Fitting a minibinder to a mixed surface on glutaredoxin-5

A protein surface that mixes charged side chains with exposed rings poses two chemical problems at once. Charges give up water reluctantly unless they are offered a partner, while rings call for a close nonpolar fit. The target here, mitochondrial monothiol glutaredoxin-5 from Chytridiomycetes, presented such a surface to a helical minibinder of 94 residues. All structures and binding outcomes described here were computed, and none was measured in the laboratory.

Target sequence: MNPSRNLFRLSSRVTAFSPIRTQAPIVWRRNLSDELKSKIDKAVKEHDVLVFMKGNKEAPQCGFSRAVVQVLQIQGVQDFKTVNVLADDEVRAGIKEYTSWPTIPQVFVKGEFVGGCDIMINMHQSGELDQLLRDKGVIKAEQGEQGTEAA

Starting binder sequence: MSAAEMKAVLDQLRELGADDPELDQYFDVAEYMVDMGPEKVKNPRLRRIIRRGLRRFDELYRRYGGDPRAFLREFKRAFAQVWRDWKAAQAAAQ

The two are predicted to dock like this:
């Protein structure tokens, strides 16, 4: 009999009991496995644009992920691929280790990490994102038709 | 605090601050620092930022753990600075 575990006659003003999460024995985190690193490396190199995000392209689950999707769509990147990090905790931790970048979303162009939401927005506003995508051949080389509104 | 304890507290703070979208990035930063620890990061400037951020989190918990709203406010302020420092250190490394 465990008399101490039952007693919530403490106070109605105390915060509600938190469920104790199941704790697997967590030694400090494992290193990014060679297998996962190889999978991430292949994925970022296989696609012109790959975005690690919260949610998916059709239903972003955070405002930062949504903003990156919108910026890429505005830039005319029609076929970028996404990985929903909320679906796989190992990928979520692994991509942050792979890039040493702590936030989601994370954007890759031609296998190279470009940045997260803040960087993508800044590059979009300055025109640097448009130039990068043209230089990498992700969108068509600069022609007057695509830039006529700004000029 | 252990890594497990920090993560549990961060999960509760994330729930408390769910209505503030700005906090999402600061929670990502804090989670990263707890998951990685300073030992997995090669860049010495980033290691120092991680060590300071984890110490600051522990200090805030000890000081404000009995006042969740104050804790959340001070967490937001502290980790906004941590995130600015992180971005500056990343830019210098490139």
């Amino acid at each position: 009999m465990n008399p101490s575990r039952n007693l919530f006659r403490l106070s109605s003003r105390v915060t509600a009991f938190s469920p104790i999460r199941t704790q697997a024995p967590i030694v400090w985190r494992r290193n990014l496995s060679d297998e996962l690193k190889s999978k991430i490396d292949k994925a970022v190199k296989e696609h012109d644009v790959l975005v690690f995000m919260k949610g998916n392209k059709e239903a972003p689950q955070c405002g930062f992920s949504r903003a990156v999707v919108q910026v890429l769509q505005i830039q005319g990147v029609q076929d970028f691929k996404t990985v929903n990090v909320l679906a796989d905790d190992e990928v979520r931790a692994g991509i942050k280790e792979y890039t040493s970048w702590p936030t989601i979303p994370q954007v890759f162009v031609k296998g190279e990490f470009v940045g997260g939401c803040d960087i993508m927005i800044n590059m979009h506003q300055s025109g640097e994102l448009d130039q990068l995508l043209r230089d990498k051949g992700v969108i068509k080389a600069e022609q007057g038709e695509q830039g006529t509104e700004a000029a | 605090m252990s890594a497990a304890e920090m993560k549990a507290v961060l999960d509760q703070l994330r729930e408390l601050g769910a209505d503030d979208p700005e906090l999402d990035q600061y929670f990502d930063v804090a989670e990263y620092m707890v998951d990685m620890g300073p030992e997995k990061v090669k860049n010495p400037r980033l290691r120092r930022i991680i060590r300071r951020g984890l110490r600051r989190f522990d200090e805030l918990y000890r000081r404000y753990g009995g006042d969740p709203r104050a804790f959340l406010r001070e967490f937001k302020r502290a980790f906004a600075q941590v995130w600015r420092d992180w971005k500056a250190a990343q830019a210098a490394a490139q």

In the starting model, binder helix 2 brought acidic side chains to target K54 and R92, while helix 4 lay against target W101, P102 and T103. Each round edited the best design so far, called the template.

Round 1 made the edit L46R in binder helix 3, where the leucine had no lasting contact with the target. With this edit, binding was predicted to be better, and R46 entered the template. The arginine only grazed target S100. Elsewhere, binder D28 gained a backbone hydrogen bond to target K96, and binder Y32 lost its packing against S100. The benefit may have come from a small adjustment of helix 2 more than from the arginine's own contact.

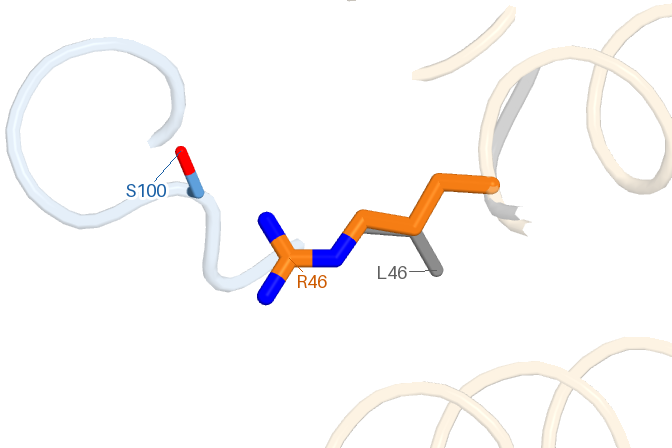
L46R near target S100, with the old binder laid onto the new pose, the old side chain in gray, the new one in orange and the target in blue. Dashes in these pictures mark polar contacts in a single prediction; only those that persist from model to model count as bonds in the text.

Round 2 reversed a charge in helix 3 with R62E, at an arginine that did not engage the target. The edit was expected to weaken the complex and was dropped. The glutamate found no partner either, but the binder shifted, bringing its D24 against target K54 and taking its D35 off target R29. No direct contact explained the loss.

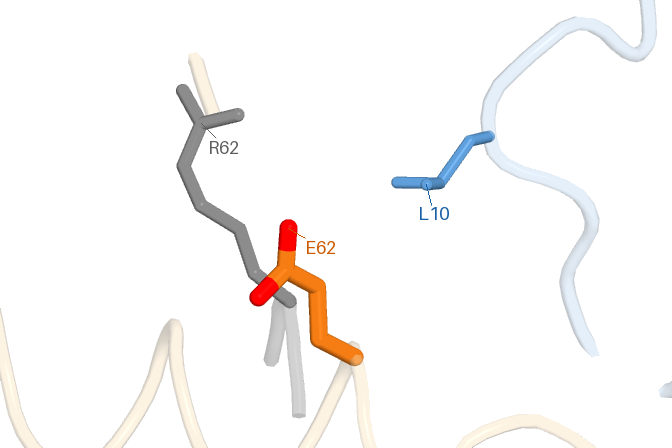
R62E, shown with target L10.

Round 3 paired A4I in helix 1 with Q90G in helix 4. The alanine had brushed target W28, and the glutamine had rested on target W101. Predicted binding held steady, and the template was kept. Neither new residue maintained a contact in the shifted pose, which suggested that the glutamine's packing had been worth little, although the two edits could have offset each other.

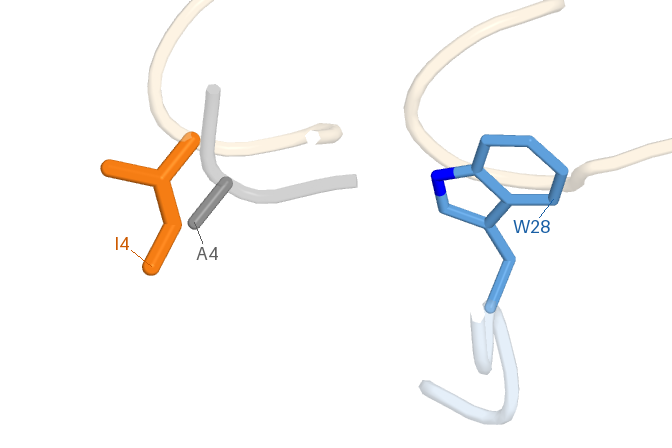
A4I, shown with target W28.

Round 4 tried K7R in helix 1, where the lysine lay near the like charge of target R29. Set against the template, the variant was modelled as an equivalent binder, and it was not adopted. The pose moved and the arginine had no persistent contact. An exchange that preserved the charge apparently mattered little here.

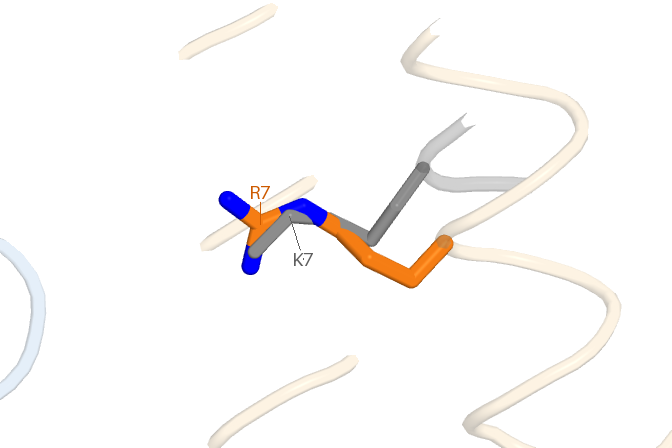
K7R, with no target residue near enough to be drawn.

Round 5 combined S2V, at a loop residue free of the target, with Q25M in helix 2, where the glutamine lay against target F64. In the prediction the pair hurt binding badly, and it was discarded. V2 remained free, while M25 reached both F64 and T103 of the target. Binder D28 lost its packing on T103 and gained a salt bridge to target K96. Methionine may have displaced this neighbor, but its effect was not separated from that of S2V.

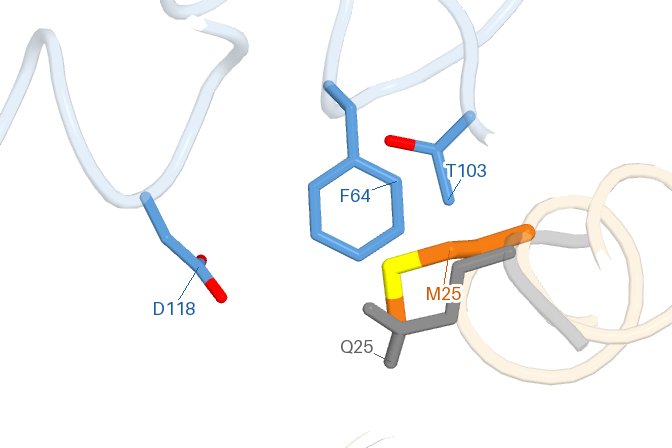
Q25M, shown with target F64, T103 and D118.

Round 6 returned to the glutamine resting on target W101, this time with Q90Y. With tyrosine there, binding was computed to be better, and the edit was carried forward. Y90 still lay against W101 as the binder resettled. An aromatic ring offers tryptophan a broader, more rigid face than glutamine does, which could explain why tyrosine helped where glycine, in round 3, had shown no evident cost.

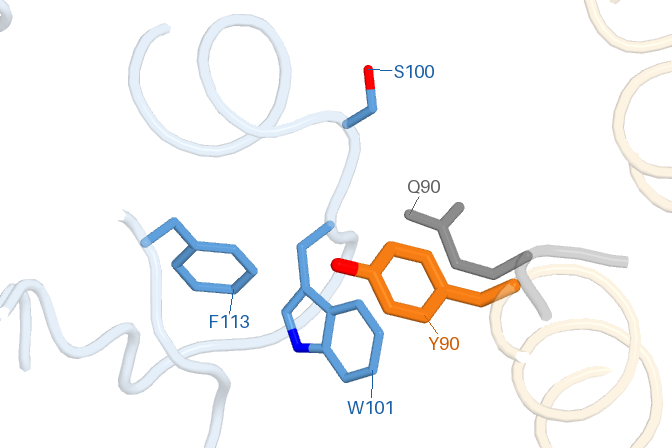
Q90Y, shown with target S100, W101 and F113.

Round 7 enlarged two side chains with L16F in helix 1 and Y61W in helix 3. The leucine had no regular partner on the target, and the tyrosine leaned on target F17. The edits were expected to weaken the complex, and neither was kept. Binder F16 made no contact, while W61 lay against target F8 in an altered pose that put binder R14 near target K96. The added bulk or that meeting of positive charges may have been responsible.

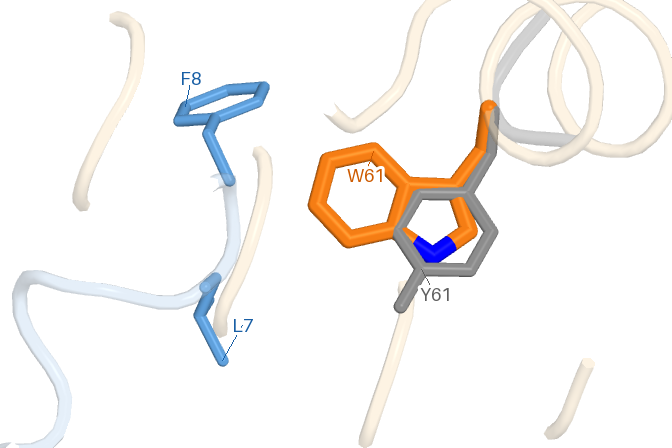
Y61W, shown with target L7 and F8, with the old binder laid onto the new pose.

Round 8 joined A18G, at a loop position without target contacts, to K87R in helix 4, where the lysine formed a salt bridge with target D118. Modelled binding deteriorated sharply, and the template stood. Arginine preserved the bridge and glycine touched nothing, so the contacts did not account for the result. A looser loop or the larger charged group could have caused the accompanying shift in pose.

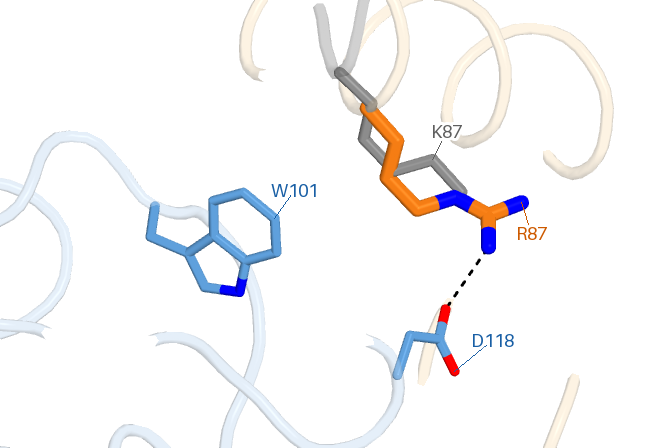
K87R, shown with target W101 and D118.

Round 9 introduced Q12E in helix 1 and W83Y in helix 4. The glutamine had skimmed target V14, and the tryptophan had covered target W101, P102 and T103. The variant was predicted to be a stronger binder, and both edits joined the template. E12 made only glancing contact with target L7 and R13, whereas Y83 kept the tryptophan's partners and added a hydrogen bond to T103.

Further along helix 4, binder W86 and Y90 gained hydrogen bonds to the target backbone at S100 and T99 respectively, and binder K87 settled against W101. The smaller ring plausibly let the helix seat more closely, though a contribution from Q12E could not be excluded.

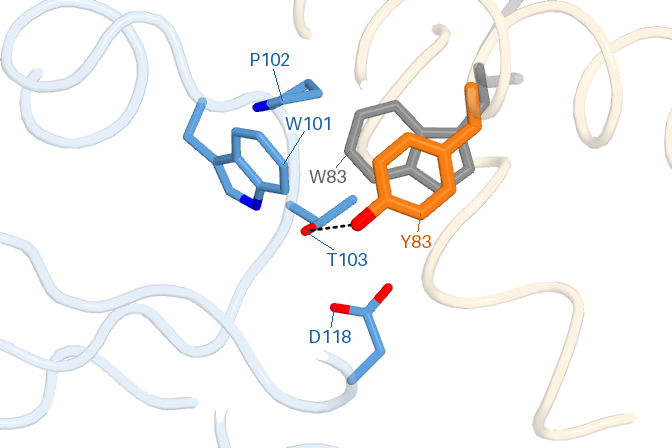
W83Y, shown with target W101, P102, T103 and D118.

Round 10 made the single edit Q25D at the glutamine lying against target F64. The calculation indicated severe harm to binding, and the glutamine was retained. Aspartate touched target F64 and T103, and binder D24 lost its packing on target K54. Partly burying a carboxylate close to the binder's own D24 and D28 was probably costly. Yet the uncharged methionine of round 5 had also reached T103, so intrusion at that spot was a possible common cause.

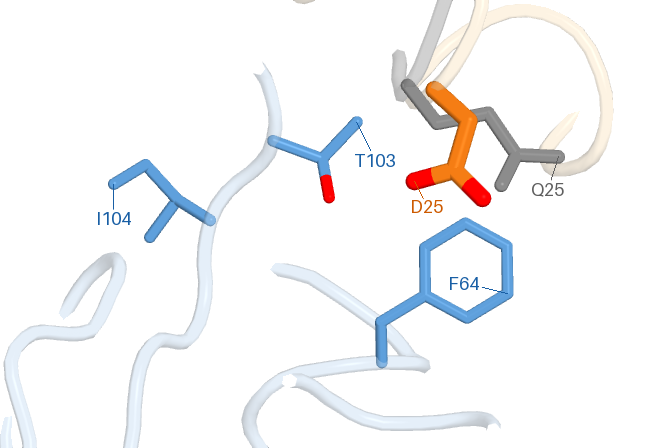
Q25D, shown with target F64, T103 and I104.

Round 11 tested K87L, at a lysine that now both lay along target W101 and paired with target D118. With leucine in its place, binding was predicted to be far poorer, and the edit was rejected. Leucine kept the W101 contact but could not form the salt bridge. Binder Y83 moved its hydrogen bond from target T103 to D118 and came away from W101 and P102. The lysine thus seemed both to satisfy D118 and to keep the neighboring tyrosine in position.

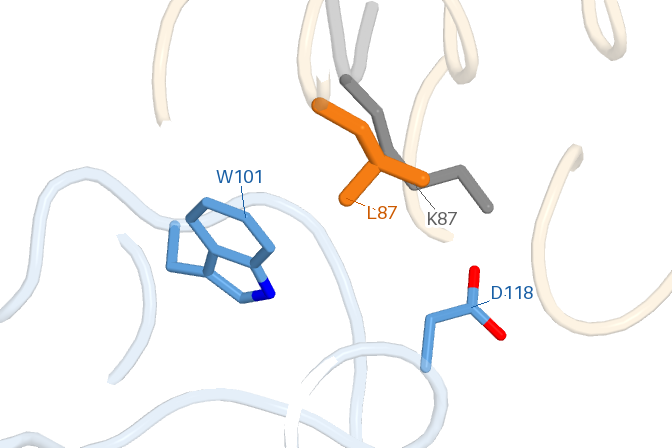
K87L, shown with target W101 and D118.

Round 12 placed E22V in helix 2, where the glutamate lightly touched target F64. The edit was expected to leave the strength of the complex about the same, and it was not taken up. Valine touched F64 just as lightly, presumably too distant to profit from its nonpolar character.

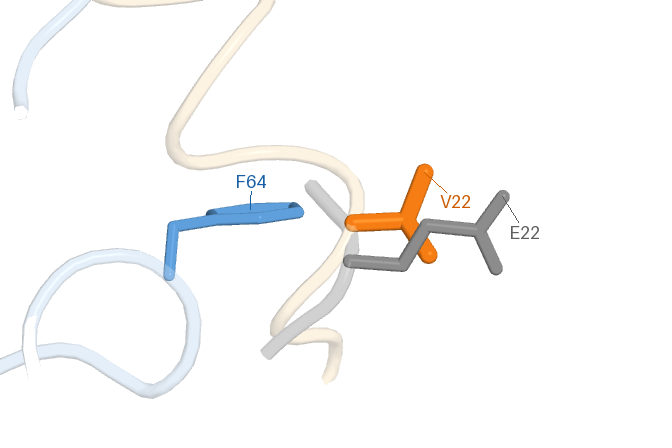
E22V, shown with target F64.

Round 13 made D67W at a loop aspartate with no stable target contact. Computed binding held level with the template, which stayed as it was. Although the pose changed, the tryptophan also went unpartnered, and its large surface apparently had nothing to bury itself against.

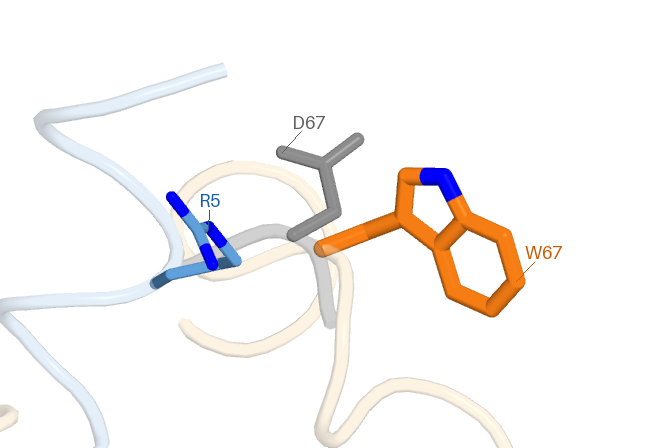
D67W, shown with target R5.

Round 14 made D28L in helix 2. The aspartate had formed salt bridges with target K54 and R92, lain against T103, and made hydrogen bonds involving backbone atoms with K96 and I104. The variant was modelled as a far weaker binder than the template and was set aside. It could not be placed reliably on the target, so no new contacts could be assigned. Leucine has a similar branched shape but no charge, which pointed to the carboxylate as an anchor of the interface.

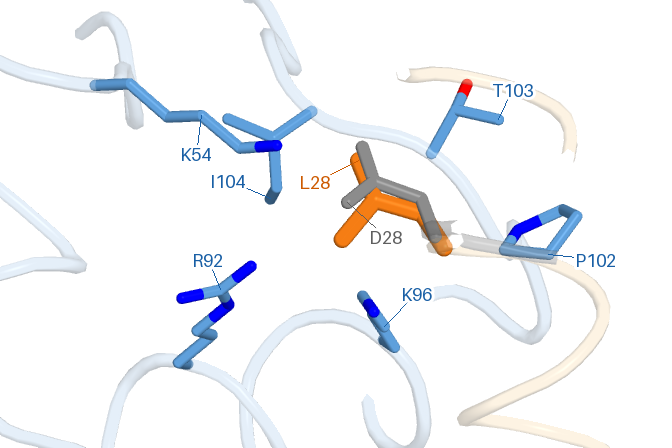
D28L laid onto the earlier design's pose, shown with target K54, R92, K96, P102, T103 and I104.

Round 15 combined E12P with D24Y. The glutamate had grazed target L7 and R13, and the aspartate in helix 2 had formed a salt bridge with target K54. The pair appeared to hurt predicted binding and was not kept. P12 had no lasting contact, and Y24 turned to target C62 and F64. The lost bridge could have been to blame, as could a proline within helix 1, since proline lacks the amide hydrogen that a helix uses for bonding.

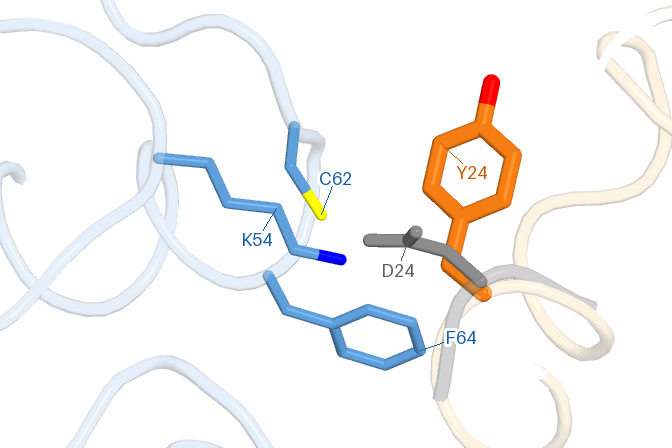
D24Y, shown with target K54, C62 and F64.

Round 16 restored two starting residues with R46L and Y83W. The arginine had brushed target S100, and the tyrosine had covered target W101 through T103 while hydrogen bonding to T103. With both edits made, binding was predicted to be much poorer, and the template was retained. L46 made no contact, and W83 kept the packing without the hydrogen bond. Binder W86 lost its bond to the S100 backbone, and binder K87 left W101. This supported the reading of round 9, although position 83 had again changed in company.

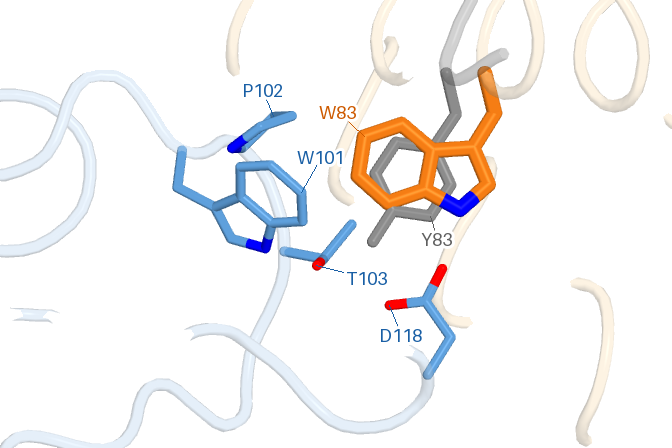
Y83W, shown with target W101, P102, T103 and D118.

Round 17 tried P68K at the start of helix 4, where the proline just reached target S4. The edit was expected to leave binding essentially unchanged and was not adopted. The lysine had no regular contact in the shifted pose, suggesting that the touch on S4 had been dispensable.

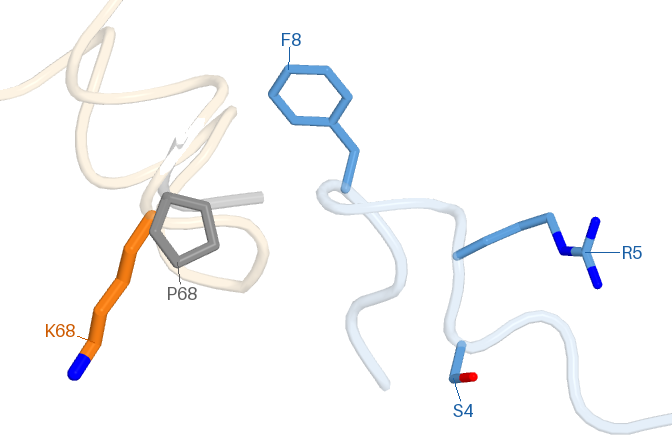
P68K, shown with target S4, R5 and F8.

The best design overall was the template established in round 9, carrying Q12E, L46R, W83Y and Q90Y. It was predicted to bind far better than the starting design, and its interface was modelled with confidence.

Final binder sequence: MSAAEMKAVLDELRELGADDPELDQYFDVAEYMVDMGPEKVKNPRRRRIIRRGLRRFDELYRRYGGDPRAFLREFKRAFAQVYRDWKAAYAAAQ

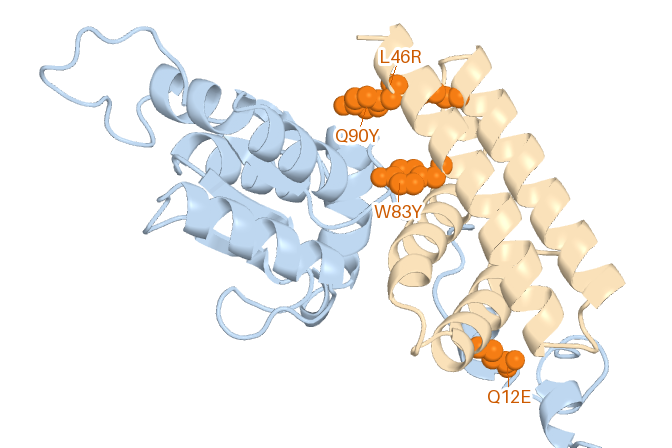
The final complex, with the target in pale blue, the binder in pale orange and the side chains that differ from the start as orange spheres.

The predictions favored a binder that met this target with two chemically different helices. On helix 2 they favored a carboxylate at position 28 between target K54 and R92, flanked by the acids D24 and E31, and a neutral glutamine at 25 against target F64. Binder V29 and Y32 covered target P102, although they, like E31, were never varied. On helix 4 they favored aromatic side chains able to form hydrogen bonds, namely Y83, the unvaried W86 and Y90, along target T99 to T103, with a lysine at 87 to pair with target D118. At the margin, arginine was preferred to leucine at binder position 46.

The predictions argued most clearly against replacing the charge at binder position 28 or 87 with a nonpolar side chain, and against aspartate at 25. Methionine at 25, arginine at 87, tyrosine at 24 and proline at 12 were suspect, but only on the evidence of paired edits. Added nonpolar surface at the periphery brought no predicted gain, and the charge reversal at binder position 62 was unfavorable even without a direct target contact.